Nanobody design against a YceI family protein

The target is a YceI family protein from Chitinophagales: MKMIIVFLCLIGSYFRASSQDVLVSTNGSISFFSETPIENIDATSSQVIGALNVKTKSIFFKVPMKTFEFKKALMQEHFNENYIESDKYPYSTFNGSINEDIDLTKEGTYQVTATGKLNIHGVEKERTIPGTIVVSAGQIEINCAFDTKVVDHQIKIPTVVVQHIAEVVNVKVHSVMTPIKSER

The starting nanobody, numbered sequentially along its chain: QVQLVESGGGLVQAGGSLRLSCAASRRGFRIILMAWFRQAPGKEREFVAKIDINTGSTTYGDSVKGRFTISRDNAEYLVYLQMDSLKPEDTAVYYCAADALDDDGNFVGIEDYWGQGTQVTVSS

A model of the two together, with the target as the first chain:
Amino acid sequence: MKMIIVFLCLIGSYFRASSQDVLVSTNGSISFFSETPIENIDATSSQVIGALNVKTKSIFFKVPMKTFEFKKALMQEHFNENYIESDKYPYSTFNGSINEDIDLTKEGTYQVTATGKLNIHGVEKERTIPGTIVVSAGQIEINCAFDTKVVDHQIKIPTVVVQHIAEVVNVKVHSVMTPIKSER
Amino acid sequence: QVQLVESGGGLVQAGGSLRLSCAASRRGFRIILMAWFRQAPGKEREFVAKIDINTGSTTYGDSVKGRFTISRDNAEYLVYLQMDSLKPEDTAVYYCAADALDDDGNFVGIEDYWGQGTQVTVSS
């Protein structure tokens, strides 16, 4: 009788909660780049929060806008104060789902698209964004690139400076996601 | 829903120390990130510190680097903010916030879960 109770406790302790289906990252990267006739615009954040559910294929990204670093401090100040208004809109987000009928529990490289709500500057737009997902060694690596227009998110660029500030911005996302630890 | 309760605020002399605590309810949620923010009268909320619950990695706001330390106690489901070398400029209401996943694995973010805040007052 005592040995049976010990075996049941050990078996019970072995099971983890259903969160085994979810992978997360808090250190993903987002960069954006635009080429202009005057100078290139280039910024990177390495504090991107992401989550992926391998069963539902739900995918989420969030970036704190004040974590974008620019080469020129004046451009960074203008970005935060004048264009993105980071005090009022502190985060940009994507909340969507992977469209393809793929099995993200199996190792491999997958070319996918995700459809969801892209929120920048407090303005939400539905987008379908292509990307590559690599499933390997219990991790999922995500890479994607897409263009976005600043006017689609009501980011105002004065006409006199439009040639110095890009209308279309190329966005690149990189994230390595790992299983969430349920006990902590 | 995630519930957050801050404690440990109070009045302290400049140069002193305080330790804030944040207790998080975890039933039905998995906390992945916890953060401290503060708001002084008439100012916007300012980021103070954050900790990745899975890895223990920490990040600090520039105004508190070297003086404040965020830490966790996973056995008690608590996050602490140790505040040393306090200045009158640190006077604010301090808020705990969390990023979490629900039972279905959907992301529920910091703006959805905030504590009531705890007052810290640093006298000169």
């Amino acid at each position: 009788m005592k040995m049976i109770i010990v075996f049941l406790c050990l078996i019970g302790s072995y099971f983890r909660a259903s969160s085994q289906d979810v992978l997360v990252s808090t250190n993903g990267s987002i960069s954006f780049f635009s080429e202009t006739p005057i100078e290139n615009i280039d910024a990177t954040s390495s504090q991107v929060i992401g989550a992926l559910n391998v069963k539902t294929k739900s995918i989420f990204f969030k970036v704190p806008m004040k974590t974008f670093e620019f080469k020129k401090a004046l451009m960074q100040e203008h970005f935060n104060e004048n264009y993105i208004e980071s005090d009022k809109y502190p985060y940009s987000t994507f909340n969507g789902s992977i469209n393809e009928d793929i099995d993200l529990t199996k190792e491999g490289t997958y070319q996918v698209t995700a459809t969801g709500k892209l929120n920048i500057h407090g303005v939400e737009k539905e987008r379908t964004i292509p990307g590559t997902i690599v499933v390997s060694a219990g991790q999922i690596e995500i890479n994607c690139a897409f263009d976005t227009k600043v006017v689609d998110h009501q980011i105002k660029i004065p006409t006199v400076v439009v040639q110095h500030i890009a209308e279309v911005v190329n966005v690149k996302v990189h994230s390595v996601m790992t299983p969430i630890k349920s006990e902590r | 829903q995630v519930q957050l309760v801050e404690s440990g605020g109070g009045l302290v002399q400049a140069g002193g120390s305080l330790r804030l605590s944040c207790a998080a309810s975890r039933r039905g949620f998995r906390i992945i990130l916890m953060a401290w923010f503060r708001q002084a009268p008439g100012k916007e909320r300012e980021f103070v510190a954050k900790i990745d619950i899975n890895t223990g990695s920490t990040t600090y706001g520039d105004s508190v680097k070297g003086r404040f330390t965020i830490s966790r106690d996973n056995a008690e489901y608590l996050v602490y903010l140790q505040m040393d070398s306090l200045k009158p400029e640190d006077t604010a209401v301090y808020y705990c916030a969390a990023d979490a996943l629900d039972d279905d694995g959907n992301f529920v973010g910091i703006e959805d879960y905030w504590g009531q805040g705890t007052q810290v007052t640093v006298s000169s």

All structures and outcomes here are computed, not measured by experiment.

The first design puts tryptophan in place of the binder's Ile32 and alanine in place of Phe107. The model predicts greatly impaired binding, with no reliable pose. Ile32 in CDR1 lies against the target's Val24 and Ile180, while Phe107 in CDR3 covers its Ile49, Phe60 and Lys62. Crowding one patch or stripping the other could be responsible.

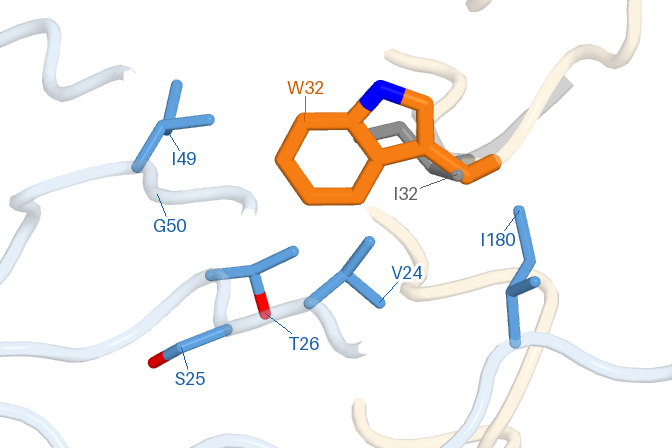
Tryptophan in place of binder Ile32 near target Val24, Ile49 and Ile180, with the old side chain gray, the new orange and the target blue. These views use one predicted model apiece and draw its polar contacts as dashes; the text follows the consensus of the predictions, so the two can differ.

Next come tyrosine in place of Ile32, arginine for Thr59, glutamate for Gly109 and lysine for Glu111. Versus the baseline, still the starting sequence, this design is predicted to bind far worse, and its placement is uncertain. Position 32 again receives a bulky ring, and losing Glu111 changes the charge beside the target's Tyr91. Thr59 and Gly109 only graze the target.

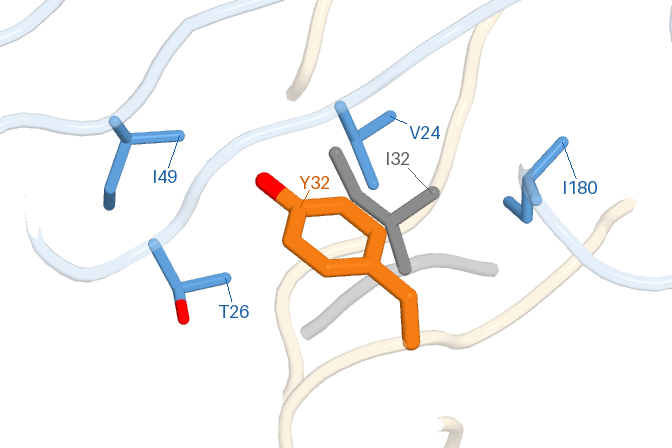
Tyrosine in place of binder Ile32, with target Val24, Thr26, Ile49 and Ile180.

With glycine in place of Asp99 in CDR3, the binder is expected to hold less tightly than the baseline. No dependable pose emerges. Asp99 forms a salt bridge with the target's Lys62, so this lone mutation suggests that the charge pair matters, though glycine may also loosen the loop.

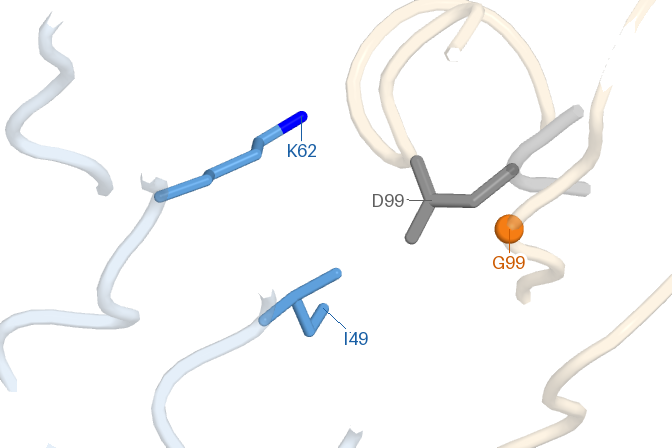
Glycine in place of binder Asp99, with target Ile49 and Lys62.

With leucine in place of Phe29 and tyrosine in place of Ile53, predicted binding strength is far higher, and this becomes the baseline. Neither position touches the target consistently before or after. The binder's Arg30 gains a hydrogen bond to the backbone of target Ile180, perhaps through a change in loop shape, but the contacts do not show which mutation helps.

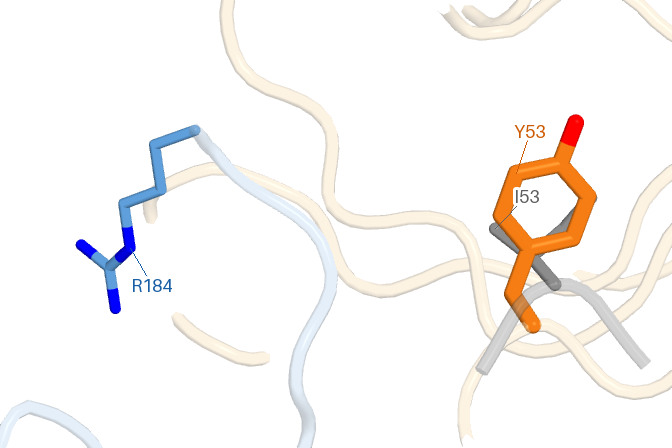
Tyrosine in place of binder Ile53, with target Arg184.

The next design has threonine in place of Ile31, leucine for Ile32, tyrosine for Leu33 and glycine for Asp99. The computed verdict is much worsened binding, without a settled pose. The CDR1 mutations reshape the surface facing the target's Ile180, Val24 and Thr26, while Gly99 again removes the partner of its Lys62.

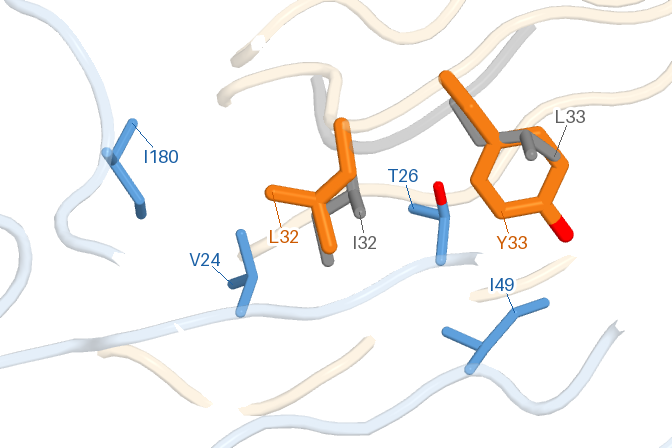
Leucine in place of binder Ile32 and tyrosine in place of Leu33, with target Val24, Thr26, Ile49 and Ile180.

Another design restores isoleucine in place of Tyr53 and adds isoleucine for Phe107, proline for Gly109 and phenylalanine for Glu111. The model suggests enhanced recognition, and all four carry forward. The pose shifts: Ile107 lacks the old ring's contacts, Pro109 meets the target's Phe60, and Phe111 gives up a salt bridge to its Lys62. The binder's Arg30 trades its hydrogen bond to target Ile180 for a salt bridge with Glu183. The gain may come from the new seating as a whole.

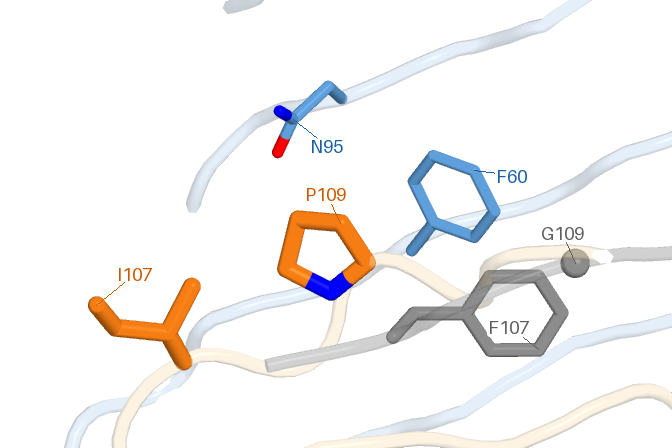
Isoleucine in place of binder Phe107 and proline in place of Gly109 near target Phe60 and Asn95, with the old binder laid onto the new pose.

For alanine in place of Arg30 and tyrosine in place of Asn54, the model predicts sharply impaired binding. Ala30 still touches the target's Ile180 but loses the Glu183 salt bridge and a hydrogen bond to the Lys181 backbone. Tyr54 in CDR2 rests against target Val24, Ile180 and Lys181 without asparagine's hydrogen bonds. Nonpolar contact seems a poor substitute along this loop, whose backbone offers polar partners.

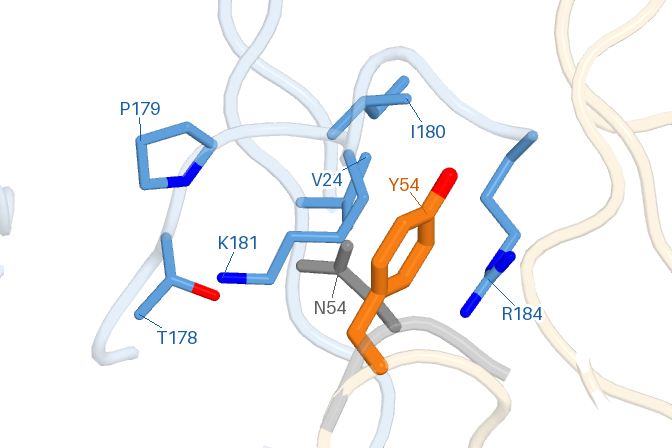
Tyrosine in place of binder Asn54, with target Val24, Pro179, Ile180 and Lys181.

Tyrosine in place of Asn54 returns with threonine for Asp52, methionine for Leu101 and phenylalanine for Asp112. Versus the baseline, modelled binding is far worse, and no pose is trustworthy. Asp52, Asn54 and Asp112 hydrogen-bond to the target's Thr26, Lys181 and Tyr91 respectively, and Leu101 touches its Ile180, so several anchors change together.

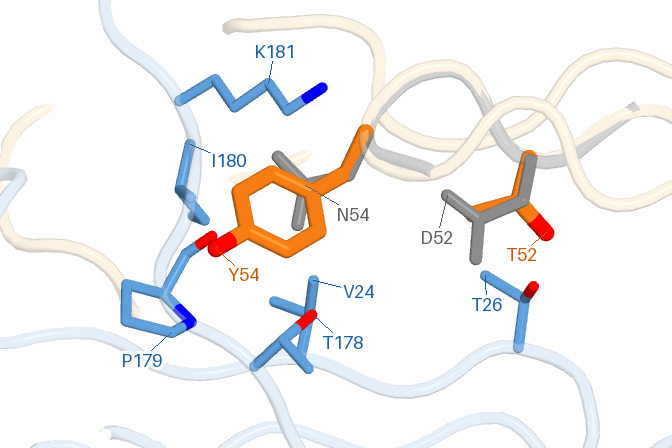
Tyrosine in place of binder Asn54 and threonine in place of Asp52, laid onto the earlier pose near target Thr26, Ile180 and Lys181.

The variant with arginine in place of Leu33 and aspartate in place of Gly105 is expected to bind less tightly than the baseline. Asp105 keeps the backbone hydrogen bond to the target's Asn53. Arg33 still reaches target Thr26 but loses Ile49, a hydrophobic neighbor that probably suits leucine better, although the mutations are not separated.

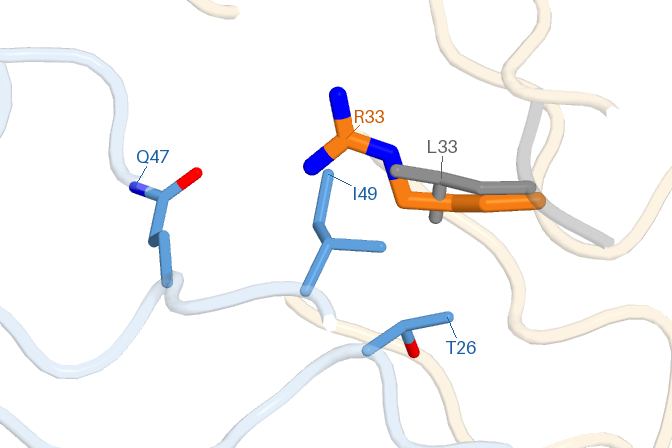
Arginine in place of binder Leu33, with target Thr26, Gln47 and Ile49.

With lysine in place of Arg26, tyrosine for Lys50, histidine for Gly105 and glutamate for Asp112, predicted binding strength is far lower. The model cannot place this binder with confidence. In the baseline, Arg26 pairs with the target's Glu183, and Lys50 hydrogen-bonds to the backbone of its Thr26. Even the mutations that preserve charge alter reach, so none can be cleared.

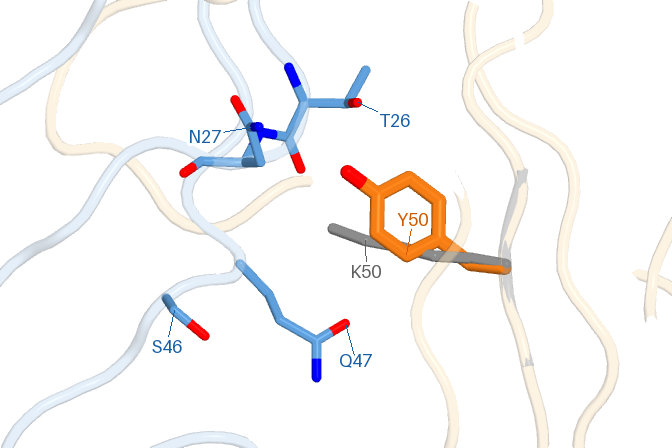
Tyrosine in place of binder Lys50, laid onto the earlier pose near target Thr26, Asn27 and Gln47.

For asparagine in place of Ile32 alone, the computed verdict is severely worsened binding, with the pose unresolved. Ile32 sits against the target's Val24 and Thr26, where a polar amide is probably costly to bury. Tryptophan, tyrosine and leucine also appear here in losing designs, which hints that shape matters too, but those came with other mutations.

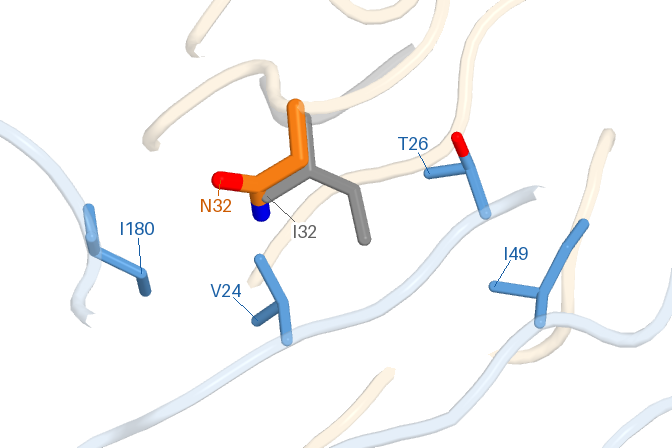
Asparagine in place of binder Ile32, laid onto the earlier pose near target Val24, Thr26, Ile49 and Ile180.

Histidine in place of Asp52 comes with leucine in place of Val108. The model suggests that the pair strongly hinders recognition, and it finds no convincing pose. Asp52 hydrogen-bonds to the target's Thr26, while Val108 nestles among its Val22, Ala51, Leu52, Ser58 and Ile59. Either larger side chain may fit poorly.

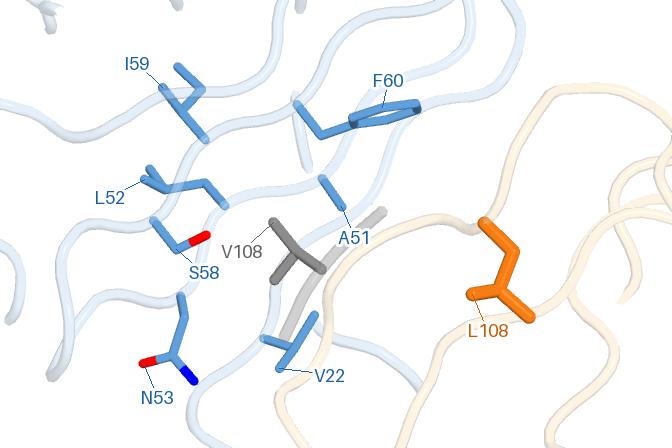
Leucine in place of binder Val108, laid onto the earlier pose near target Val22, Ala51, Leu52, Ser58 and Ile59.

For leucine in place of Asn54, alanine for Asp103, leucine for Phe111 and tyrosine for Asp112, the prediction is heavily impaired binding. The pose is again uncertain. Removing Asp103 should ease repulsion from the target's Glu183, but any benefit is apparently outweighed, perhaps by losing the side chains that hydrogen-bond to its Lys181 and Tyr91.

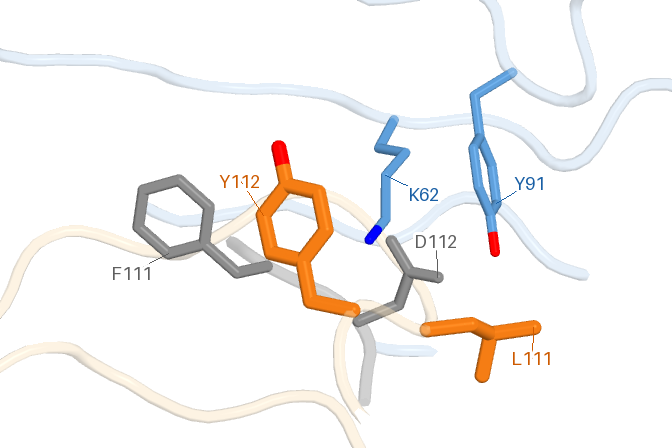
Tyrosine in place of binder Asp112 and leucine in place of Phe111, laid onto the earlier pose near target Lys62 and Tyr91.

The next design carries methionine in place of Arg26, threonine for Asp52, arginine for Asp99 and glutamate for Asp112. Versus the baseline, it is predicted to bind far worse, with no credible pose. Met26 cannot form a salt bridge with the target's Glu183, and Arg99 puts a positive charge where its Lys62 had an acidic partner. Both are plausible causes, as are the altered hydrogen-bonding side chains.

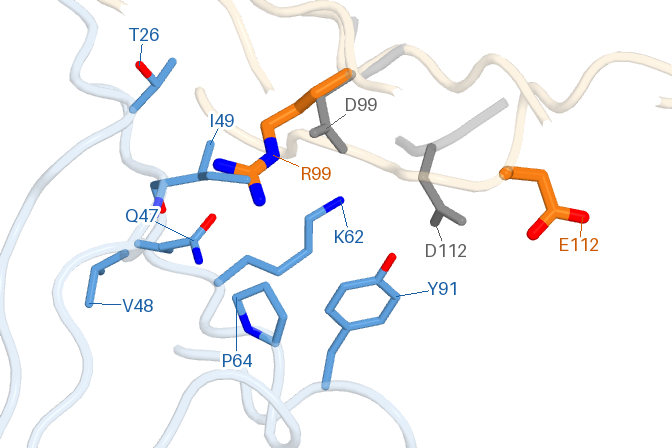
Arginine in place of binder Asp99 and glutamate in place of Asp112, laid onto the earlier pose near target Lys62 and Tyr91.

The variant with glycine in place of Pro109 is expected to bind more tightly and becomes the baseline. Glycine only brushes the target's Phe60, where proline made fuller contact. However, the binder's Ile107 now reaches target Ala51, Leu52 and Asn53, while Val108 leaves Ala51, Ser58 and Ile59. A more flexible backbone probably lets CDR3 settle better against these strands.

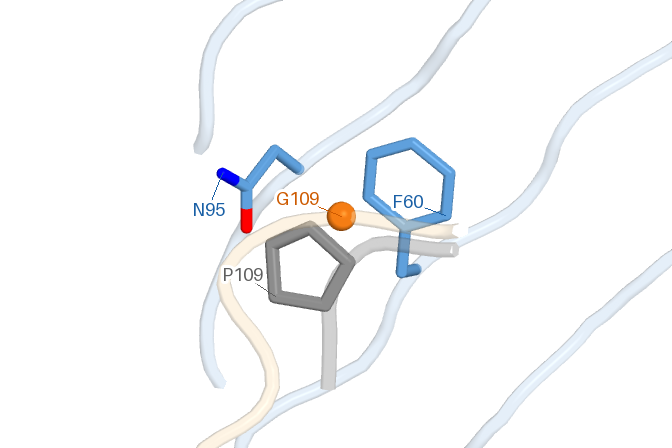
Glycine in place of binder Pro109, with target Phe60 and Asn95.

With phenylalanine in place of Asp112, modelled binding strength is far lower than the baseline's. The ring still lies against the target's Tyr91 but cannot hydrogen-bond to it, and the binder's Ile107 loses target Ala51 and Leu52. Tyrosine and glutamate here also belong to losing designs, so the short polar reach of aspartate may be what suits this site.

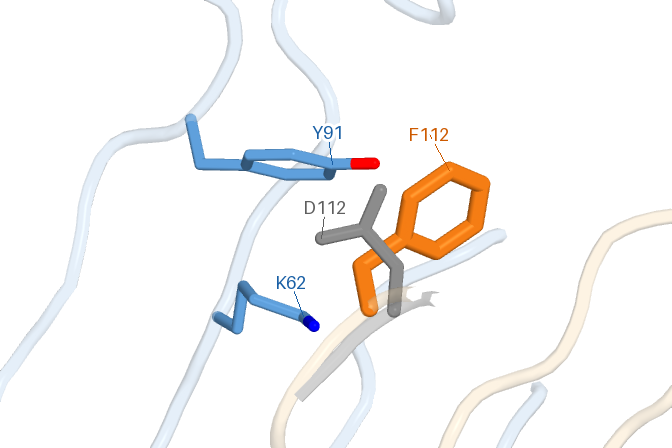
Phenylalanine in place of binder Asp112, with target Lys62 and Tyr91.

The best design is the one that restores Gly109. It differs from the start by Leu29, Ile107 and Phe111, and it is predicted to bind far better, with a confidently modelled interface.

Its sequence is: QVQLVESGGGLVQAGGSLRLSCAASRRGLRIILMAWFRQAPGKEREFVAKIDINTGSTTYGDSVKGRFTISRDNAEYLVYLQMDSLKPEDTAVYYCAADALDDDGNIVGIFDYWGQGTQVTVSS

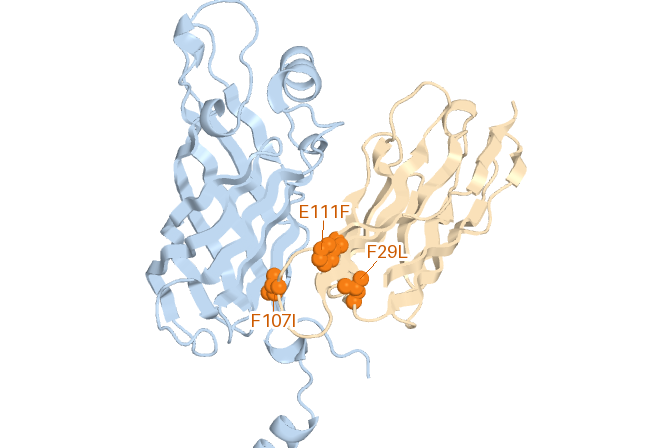
The final complex, with the target pale blue, the binder pale orange and the side chains that differ from the start as orange spheres.

The predictions favor a binder that pairs compact hydrophobic side chains with well-placed polar ones. Ile32 and Leu33 cover the target's Val24, Thr26 and Ile49. Ile107 and Ile110 lie on the strands around its Ala51 and Phe60, with flexible Gly109 preferred to proline. Asp99 supplies an acid for target Lys62, and Asp112 a hydrogen bond for Tyr91. Lys50 and Asp52 hydrogen-bond to target Thr26, Asn54 bonds to the backbone around Lys181, and Arg26 and Arg30 supply positive charge for Glu183.

Single mutations give the firmest support for Ile32, Asp99, Gly109 and Asp112, while the other preferences rest on modelled contacts or combined mutations. The predictions argue against putting polar or bulky residues at binder position 32, removing the acid facing target Lys62, stiffening CDR3 at position 109, and trading hydrogen-bonding side chains for larger hydrophobic ones.